The target is Mpal_0722, a UPF0305 family protein from Methanomicrobiales. Its binding site spans several helices and neighboring loops, where aliphatic and aromatic side chains lie among polar and charged ones.

The target sequence, which may be one domain of the protein, is: MNGSDLLLRIQSDLEEISGYTSRIAVEIPLRSEEPSTIISRLAVYNYQTYLEIRSLSGIAPDFEIDEKRLGQMYSVLAHYLDRYAPGNEDLHCYVTAISIYLTFIAHKPLHPPGSFSEEIQIVRRGSLYYCSGRRKFIRDNPSLCRFCVCQPA

The starting design is a helical minibinder of 91 residues: MSLMKKEMRKLIREYVENGDPGLLFVVSQADDDTQKKLRKLLKKLKKLYKKGDASDKELEKLMKKVAKLLRPMYKMYFDMYNFDDDDDDDD

This is the structural model for those sequences.
Amino acid sequence: MNGSDLLLRIQSDLEEISGYTSRIAVEIPLRSEEPSTIISRLAVYNYQTYLEIRSLSGIAPDFEIDEKRLGQMYSVLAHYLDRYAPGNEDLHCYVTAISIYLTFIAHKPLHPPGSFSEEIQIVRRGSLYYCSGRRKFIRDNPSLCRFCVCQPA
Amino acid sequence: MSLMKKEMRKLIREYVENGDPGLLFVVSQADDDTQKKLRKLLKKLKKLYKKGDASDKELEKLMKKVAKLLRPMYKMYFDMYNFDDDDDDDD
């Protein structure tokens, strides 16, 4: 499949959970300061990514998606979501769509850029992202980091 | 104390003490039953904090209940995103 096909699928999936995302929107932090915790920063980043996906025309650059790697990423996402959030189908859809978009379409990190934690710092240099948390990467890493676009820092 | 437990306590404290809505944004992602339980507990915790006469023991008890309900979502994100989780847990 090409990038536009995948983007349209992602947009369609997210449209089906608009009730859930409207609930999240009510709680979005409306303050001038950055969220201070790892999870709140991730939640804001994911919601900002959701808004970005909604703003797109459904046309992405005409490039081929690595379907083997895509299938592998879907499997890892399902593993964590089924284990820790069983039955929360809206969260499954939300996290999956955002993660796949960031990786295969936007080519952006799975963590927000910047000083995310004491041990994870993500720096952009031109079109590339470098992550300090990826010192020992990682064919065998069970997490989403094995799919993340960041280079080792 | 593990990074995950430190982060959960910080997030809860910032909501209770400073009115930081970041916690509610995380809560809104939970399933309906869990969210309902969390919102009830958070109302109680914030009310006790505002009174100023609640014991540290009462506050800690409610914070532990909130953390217990948040823990699956926190654990998911920490495992999924490969955050360093020091399991040196003294609770």

All structures here are computer models, and all effects on binding are predicted from them rather than measured. Each variant is built on and compared with the best design so far, called the working design.

The variant with tyrosine in place of Phe83 should bind less avidly than the starting design. In the loop after binder helix 4, phenylalanine nestles among the target's Ile38, His111, Phe116 and Ile120. Tyrosine keeps only Ile120 of these and reaches target Phe137, which suggests that its hydroxyl is poorly accommodated in this largely nonpolar pocket. Phe83 stays.

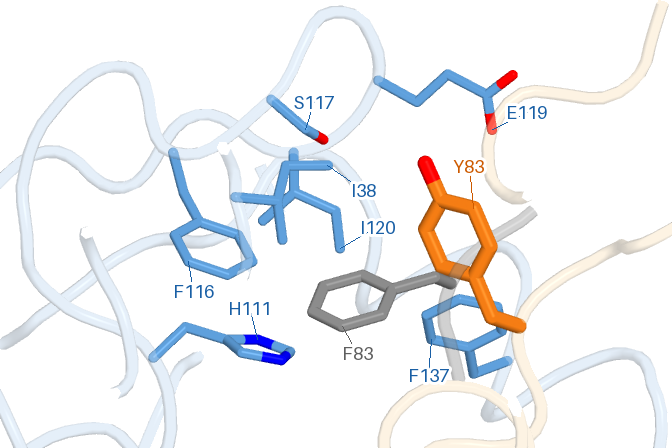
Tyrosine (orange) in place of Phe83 (gray), with target residues including Ile38, His111, Phe116, Ile120 and Phe137 in blue. Each close-up shows one of several predicted models, with close polar atoms joined by dashes; the text follows the consensus of the predictions, so the two can differ.

For phenylalanine in place of Asp31 with glutamate in place of Asp79, the prediction is greatly weakened binding. Beforehand, loop residue Asp31 grazes target Asn88, while Asp79 on helix 4 lies against target Tyr80 and hydrogen-bonds to Tyr84. The variant cannot be placed reliably on the target, so contacts offer no explanation. Neither change is kept.

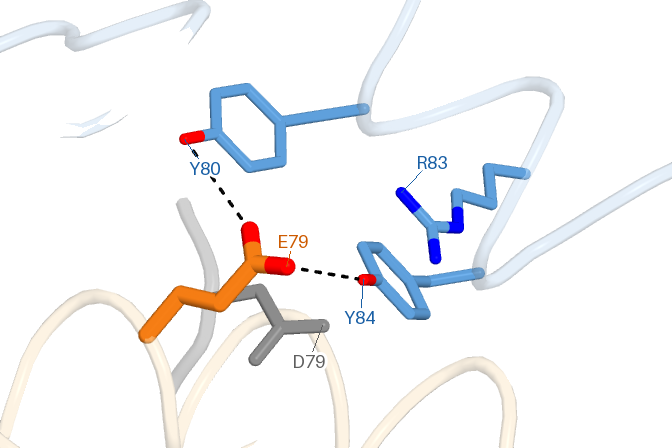
Glutamate in place of Asp79, with target Tyr80, Arg83 and Tyr84.

If we introduce phenylalanine in place of both Leu3 and Met76, we expect much looser binding. Position 3, on helix 1, loses its hold on target Ile38. On helix 4, Phe76 keeps methionine's contacts with target Leu81 and Tyr84 and adds Tyr80, but binder Tyr81 parts from target Leu144. Either rigid ring might fit badly, and both are dropped.

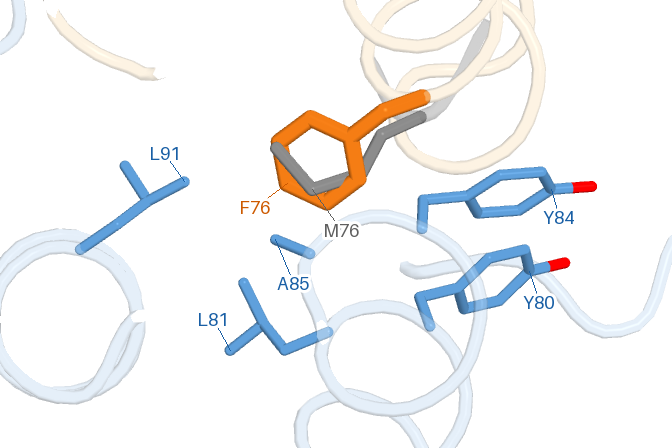
Phenylalanine in place of Met76, with target Tyr80, Leu81 and Tyr84.

Tyrosine in place of Leu3 with glutamate in place of Val26 has the predicted consequence that binding worsens. Tyr3 only brushes target Ile38. On helix 2, Glu26 retains valine's contact with target Ile39 and adds hydrogen bonds to Ser40. These may not repay the cost of stripping water from a carboxylate, though the two changes cannot be judged separately. The working design stands.

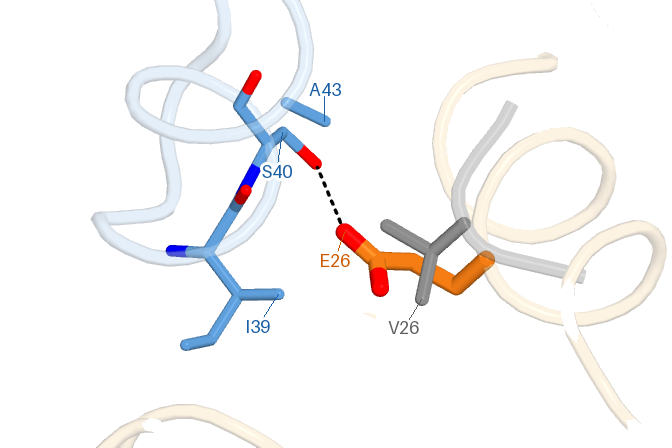
Glutamate in place of Val26, with target Ile39, Ser40 and Ala43.

The variant with glycine in place of Ala30 should bind less avidly. Alanine, in the loop after helix 2, makes a backbone hydrogen bond to target Arg23, whereas glycine has no lasting contact. Glycine offers the same backbone groups, so its greater flexibility is a plausible cause. Ala30 is retained.

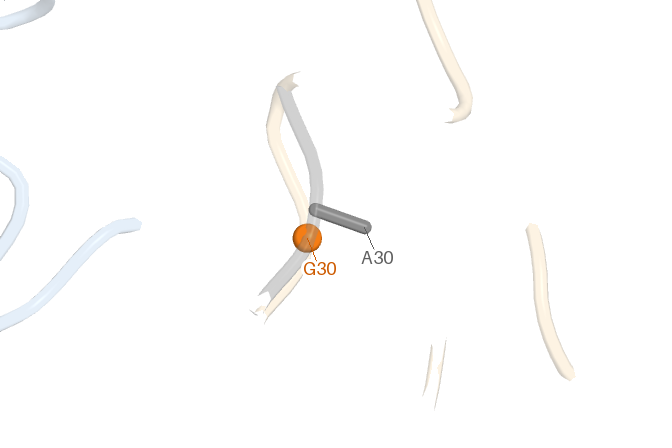
Glycine in place of Ala30, with the earlier binder superimposed on the new pose.

For arginine in place of Gln35 with isoleucine in place of Phe83, the prediction is improved binding. On helix 3, Arg35 rests against target Arg23, which glutamine scarcely reaches, although this brings like charges together. Ile83 keeps two of phenylalanine's partners, target Ile38 and Phe116. Elsewhere, helix 4 gains contacts with target Leu91, Val95 and Ser99, binder Asp84 leaves the similarly charged target Glu119, and binder Arg39 loses its salt bridge to target Glu27. A smaller residue at 83 may let helix 4 settle closer, but neither change can take sole credit. Both enter the working design.

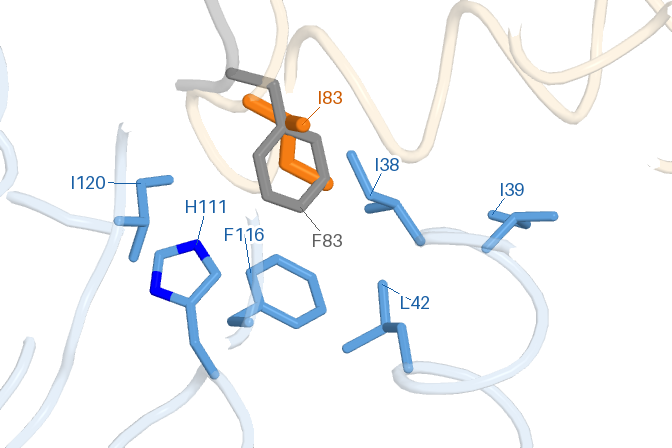
Isoleucine in place of Phe83, with target Ile38, His111, Phe116 and Ile120.

If we put arginine in place of Glu7 and phenylalanine in place of Tyr81, we expect looser binding. Glu7 on helix 1 lies along target Thr37 and Ile38 and hydrogen-bonds to the latter's backbone. Arginine makes no stable contact, and its binder neighbors Leu3 and Lys10 lose contacts too. On helix 4, Phe81 forfeits tyrosine's hydrogen bond to target Ser99 and its packing against Leu110 and His111. Either loss could matter, and the pair is discarded.

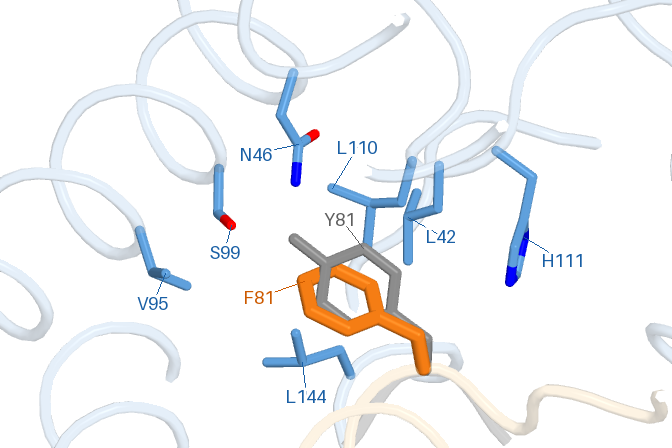
Phenylalanine in place of Tyr81, with target Leu42, Val95, Ser99, His111 and Leu144.

With tyrosine in place of Gly22, predicted binding improves. Glycine on helix 2 only skims target Ser40. Tyrosine spreads across target Pro29, Pro35, Ser40 and Val44 and hydrogen-bonds to the backbone of Glu33, while binder Phe25 picks up target Val44 and Tyr47. The ring appears to fill vacant space, where prolines offer good surfaces for aromatic packing. Tyr22 is carried forward.

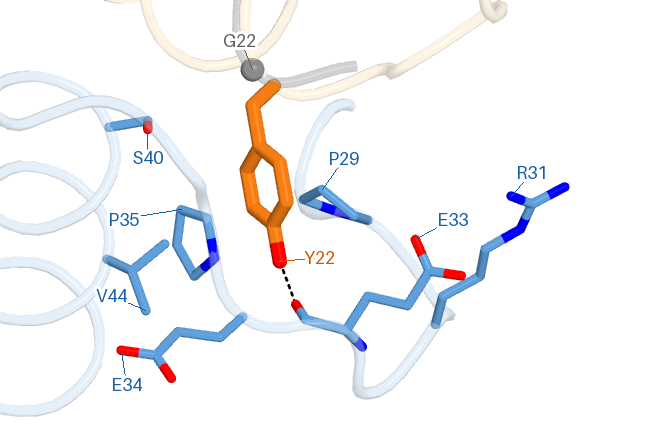
Tyrosine in place of Gly22, with target Pro29, Glu33, Pro35, Ser40 and Val44.

The variant with glutamine in place of Ile83 should bind far less avidly. Isoleucine's contacts with target Ile38 and Phe116 vanish, and the amide finds no stable partner. Together with the earlier tyrosine, this suggests that the pocket prefers a wholly nonpolar side chain. Ile83 stays.

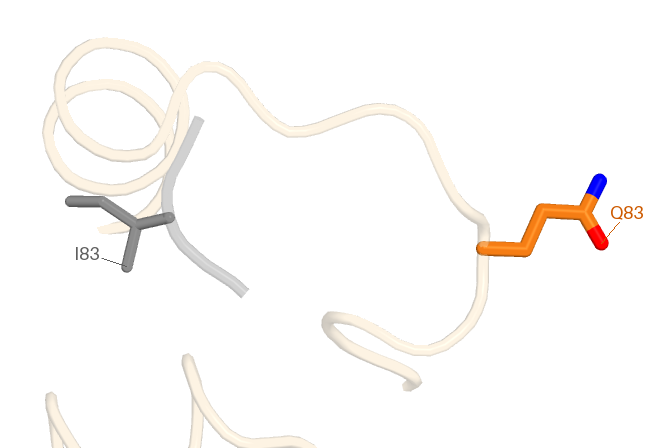
Glutamine in place of Ile83, with the earlier binder superimposed on the new pose.

For methionine in place of Tyr77, the prediction is improved binding. Both side chains reach from helix 4 to target Ile39 and Leu42, but methionine trades Val95 for Ile38. Its flexible chain may follow this aliphatic surface better than a flat ring does. Met77 joins the working design.

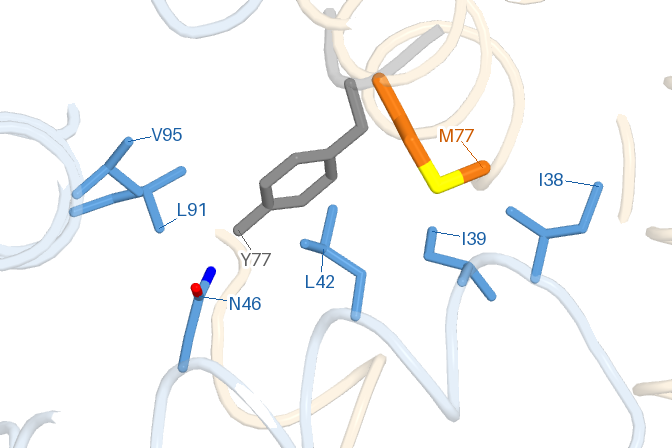
Methionine in place of Tyr77, with target Ile38, Ile39, Leu42 and Val95.

If we introduce leucine in place of Gln29, we expect roughly steady binding. At the end of helix 2, either residue touches target Ile24 and hydrogen-bonds to Tyr20 and Asn88. Those bonds use the binder's backbone, which probably explains why the side-chain amide is dispensable. The working design keeps Gln29.

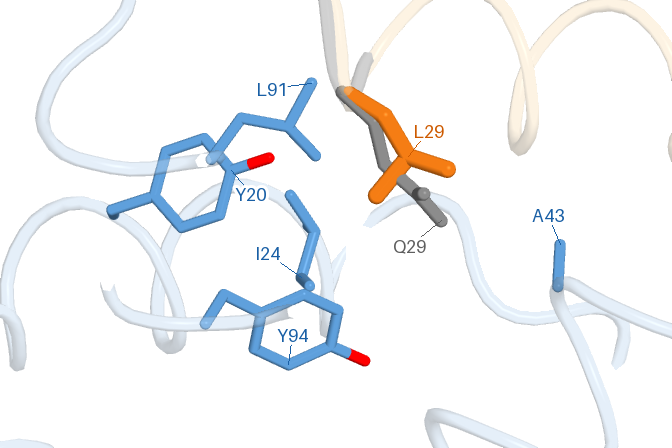
Leucine in place of Gln29, with target Tyr20, Ile24, Leu91 and Tyr94.

With asparagine in place of Val26, predicted binding worsens. Valine's packing against target Ile39 gives way to a hydrogen bond with Ser40. As in the variant containing Glu26, a new polar bond brings no net benefit, suggesting that nonpolar cover for Ile39 is worth more. Val26 remains.

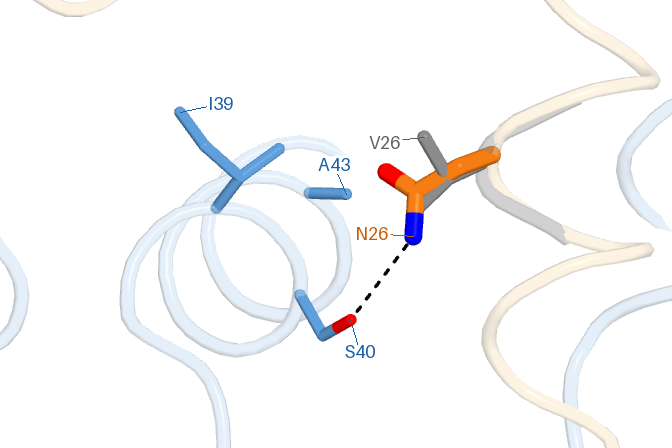
Asparagine in place of Val26, with target Ile39, Ser40 and Ala43.

The variant with only glutamate in place of Asp79 should bind about as the working design does. The longer acid preserves both the packing against target Tyr80 and Tyr84 and the hydrogen bond to Tyr84. This casts suspicion on Phe31 in the earlier pair, although the surrounding design has since changed. Asp79 is kept.

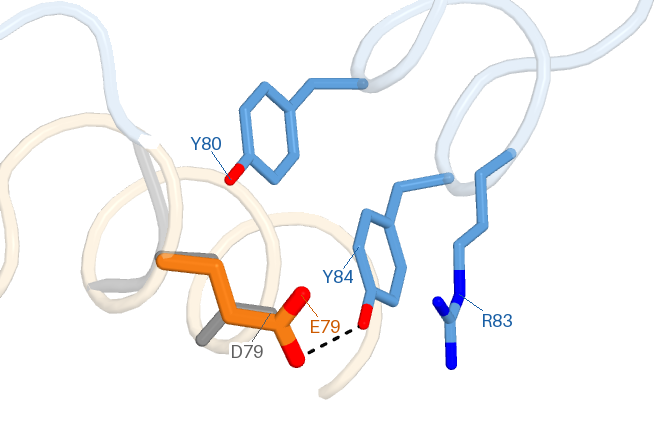
Glutamate in place of Asp79, beside target Tyr80, Arg83 and Tyr84.

For asparagine in place of Phe25 with phenylalanine in place of Asp79, the prediction is greatly weakened binding. Phe25 on helix 2 spans target Ile24, Glu27, Ile28, Ala43, Val44 and Tyr47. Asparagine hydrogen-bonds to the Ile24 backbone but loses the last three entirely. Phe79 abandons target Tyr84 for Leu77, Val95 and Leu144, and the binder shifts on the target. Losing the ring at 25 is a plausible cause, but the effects are entangled. Both changes are set aside.

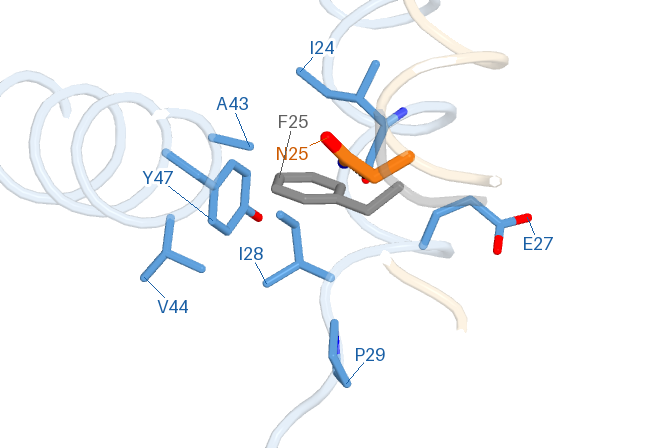
Asparagine in place of Phe25, with target Ile24, Glu27, Ile28, Ala43, Val44 and Tyr47.

If we combine leucine in place of Gln29 with glutamate in place of Asp79, we expect binding to hold about steady. Position 29 still meets target Tyr20, Ile24 and Asn88, and position 79 still meets target Tyr80 and Tyr84. These individually neutral changes show no sign of cooperating, and neither is adopted.

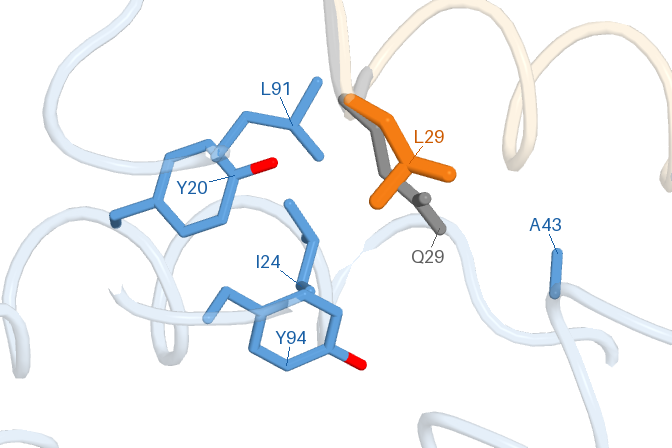
Leucine in place of Gln29, beside target Tyr20, Ile24, Leu91 and Tyr94.

The best design overall therefore carries Tyr22, Arg35, Met77 and Ile83. It is predicted to bind far better than the starting design, and its interface is modelled with confidence.

Its sequence is: MSLMKKEMRKLIREYVENGDPYLLFVVSQADDDTRKKLRKLLKKLKKLYKKGDASDKELEKLMKKVAKLLRPMYKMMFDMYNIDDDDDDDD

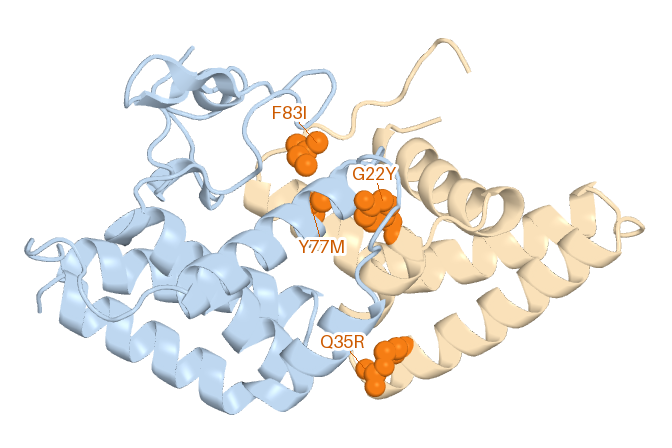
The final complex, with the target in pale blue, the binder in pale orange and the side chains that differ from the start as orange spheres.

The predictions favor a binder that covers this target's nonpolar patches with helices 2 and 4. On helix 2, that means tyrosine at 22 against the target's prolines, a small hydrophobic residue at 26 against target Ile39, and probably an aromatic ring at 25. On helix 4 and the following loop, it means flexible, nonpolar methionine at 77 and a hydrocarbon side chain such as isoleucine at 83. Binder Glu7, Arg35 and Tyr81 seem worth keeping, though the evidence comes only from paired changes. Position 29 accepts glutamine or leucine, and position 79 accepts either acid.

The predictions disfavor polar groups at 26 and 83 and glycine at 30, along with, less certainly, aromatic rings at 3, 31 and 76. They favor a new hydrogen bond when it comes with added packing, as at 22, over one that replaces packing, as at 26.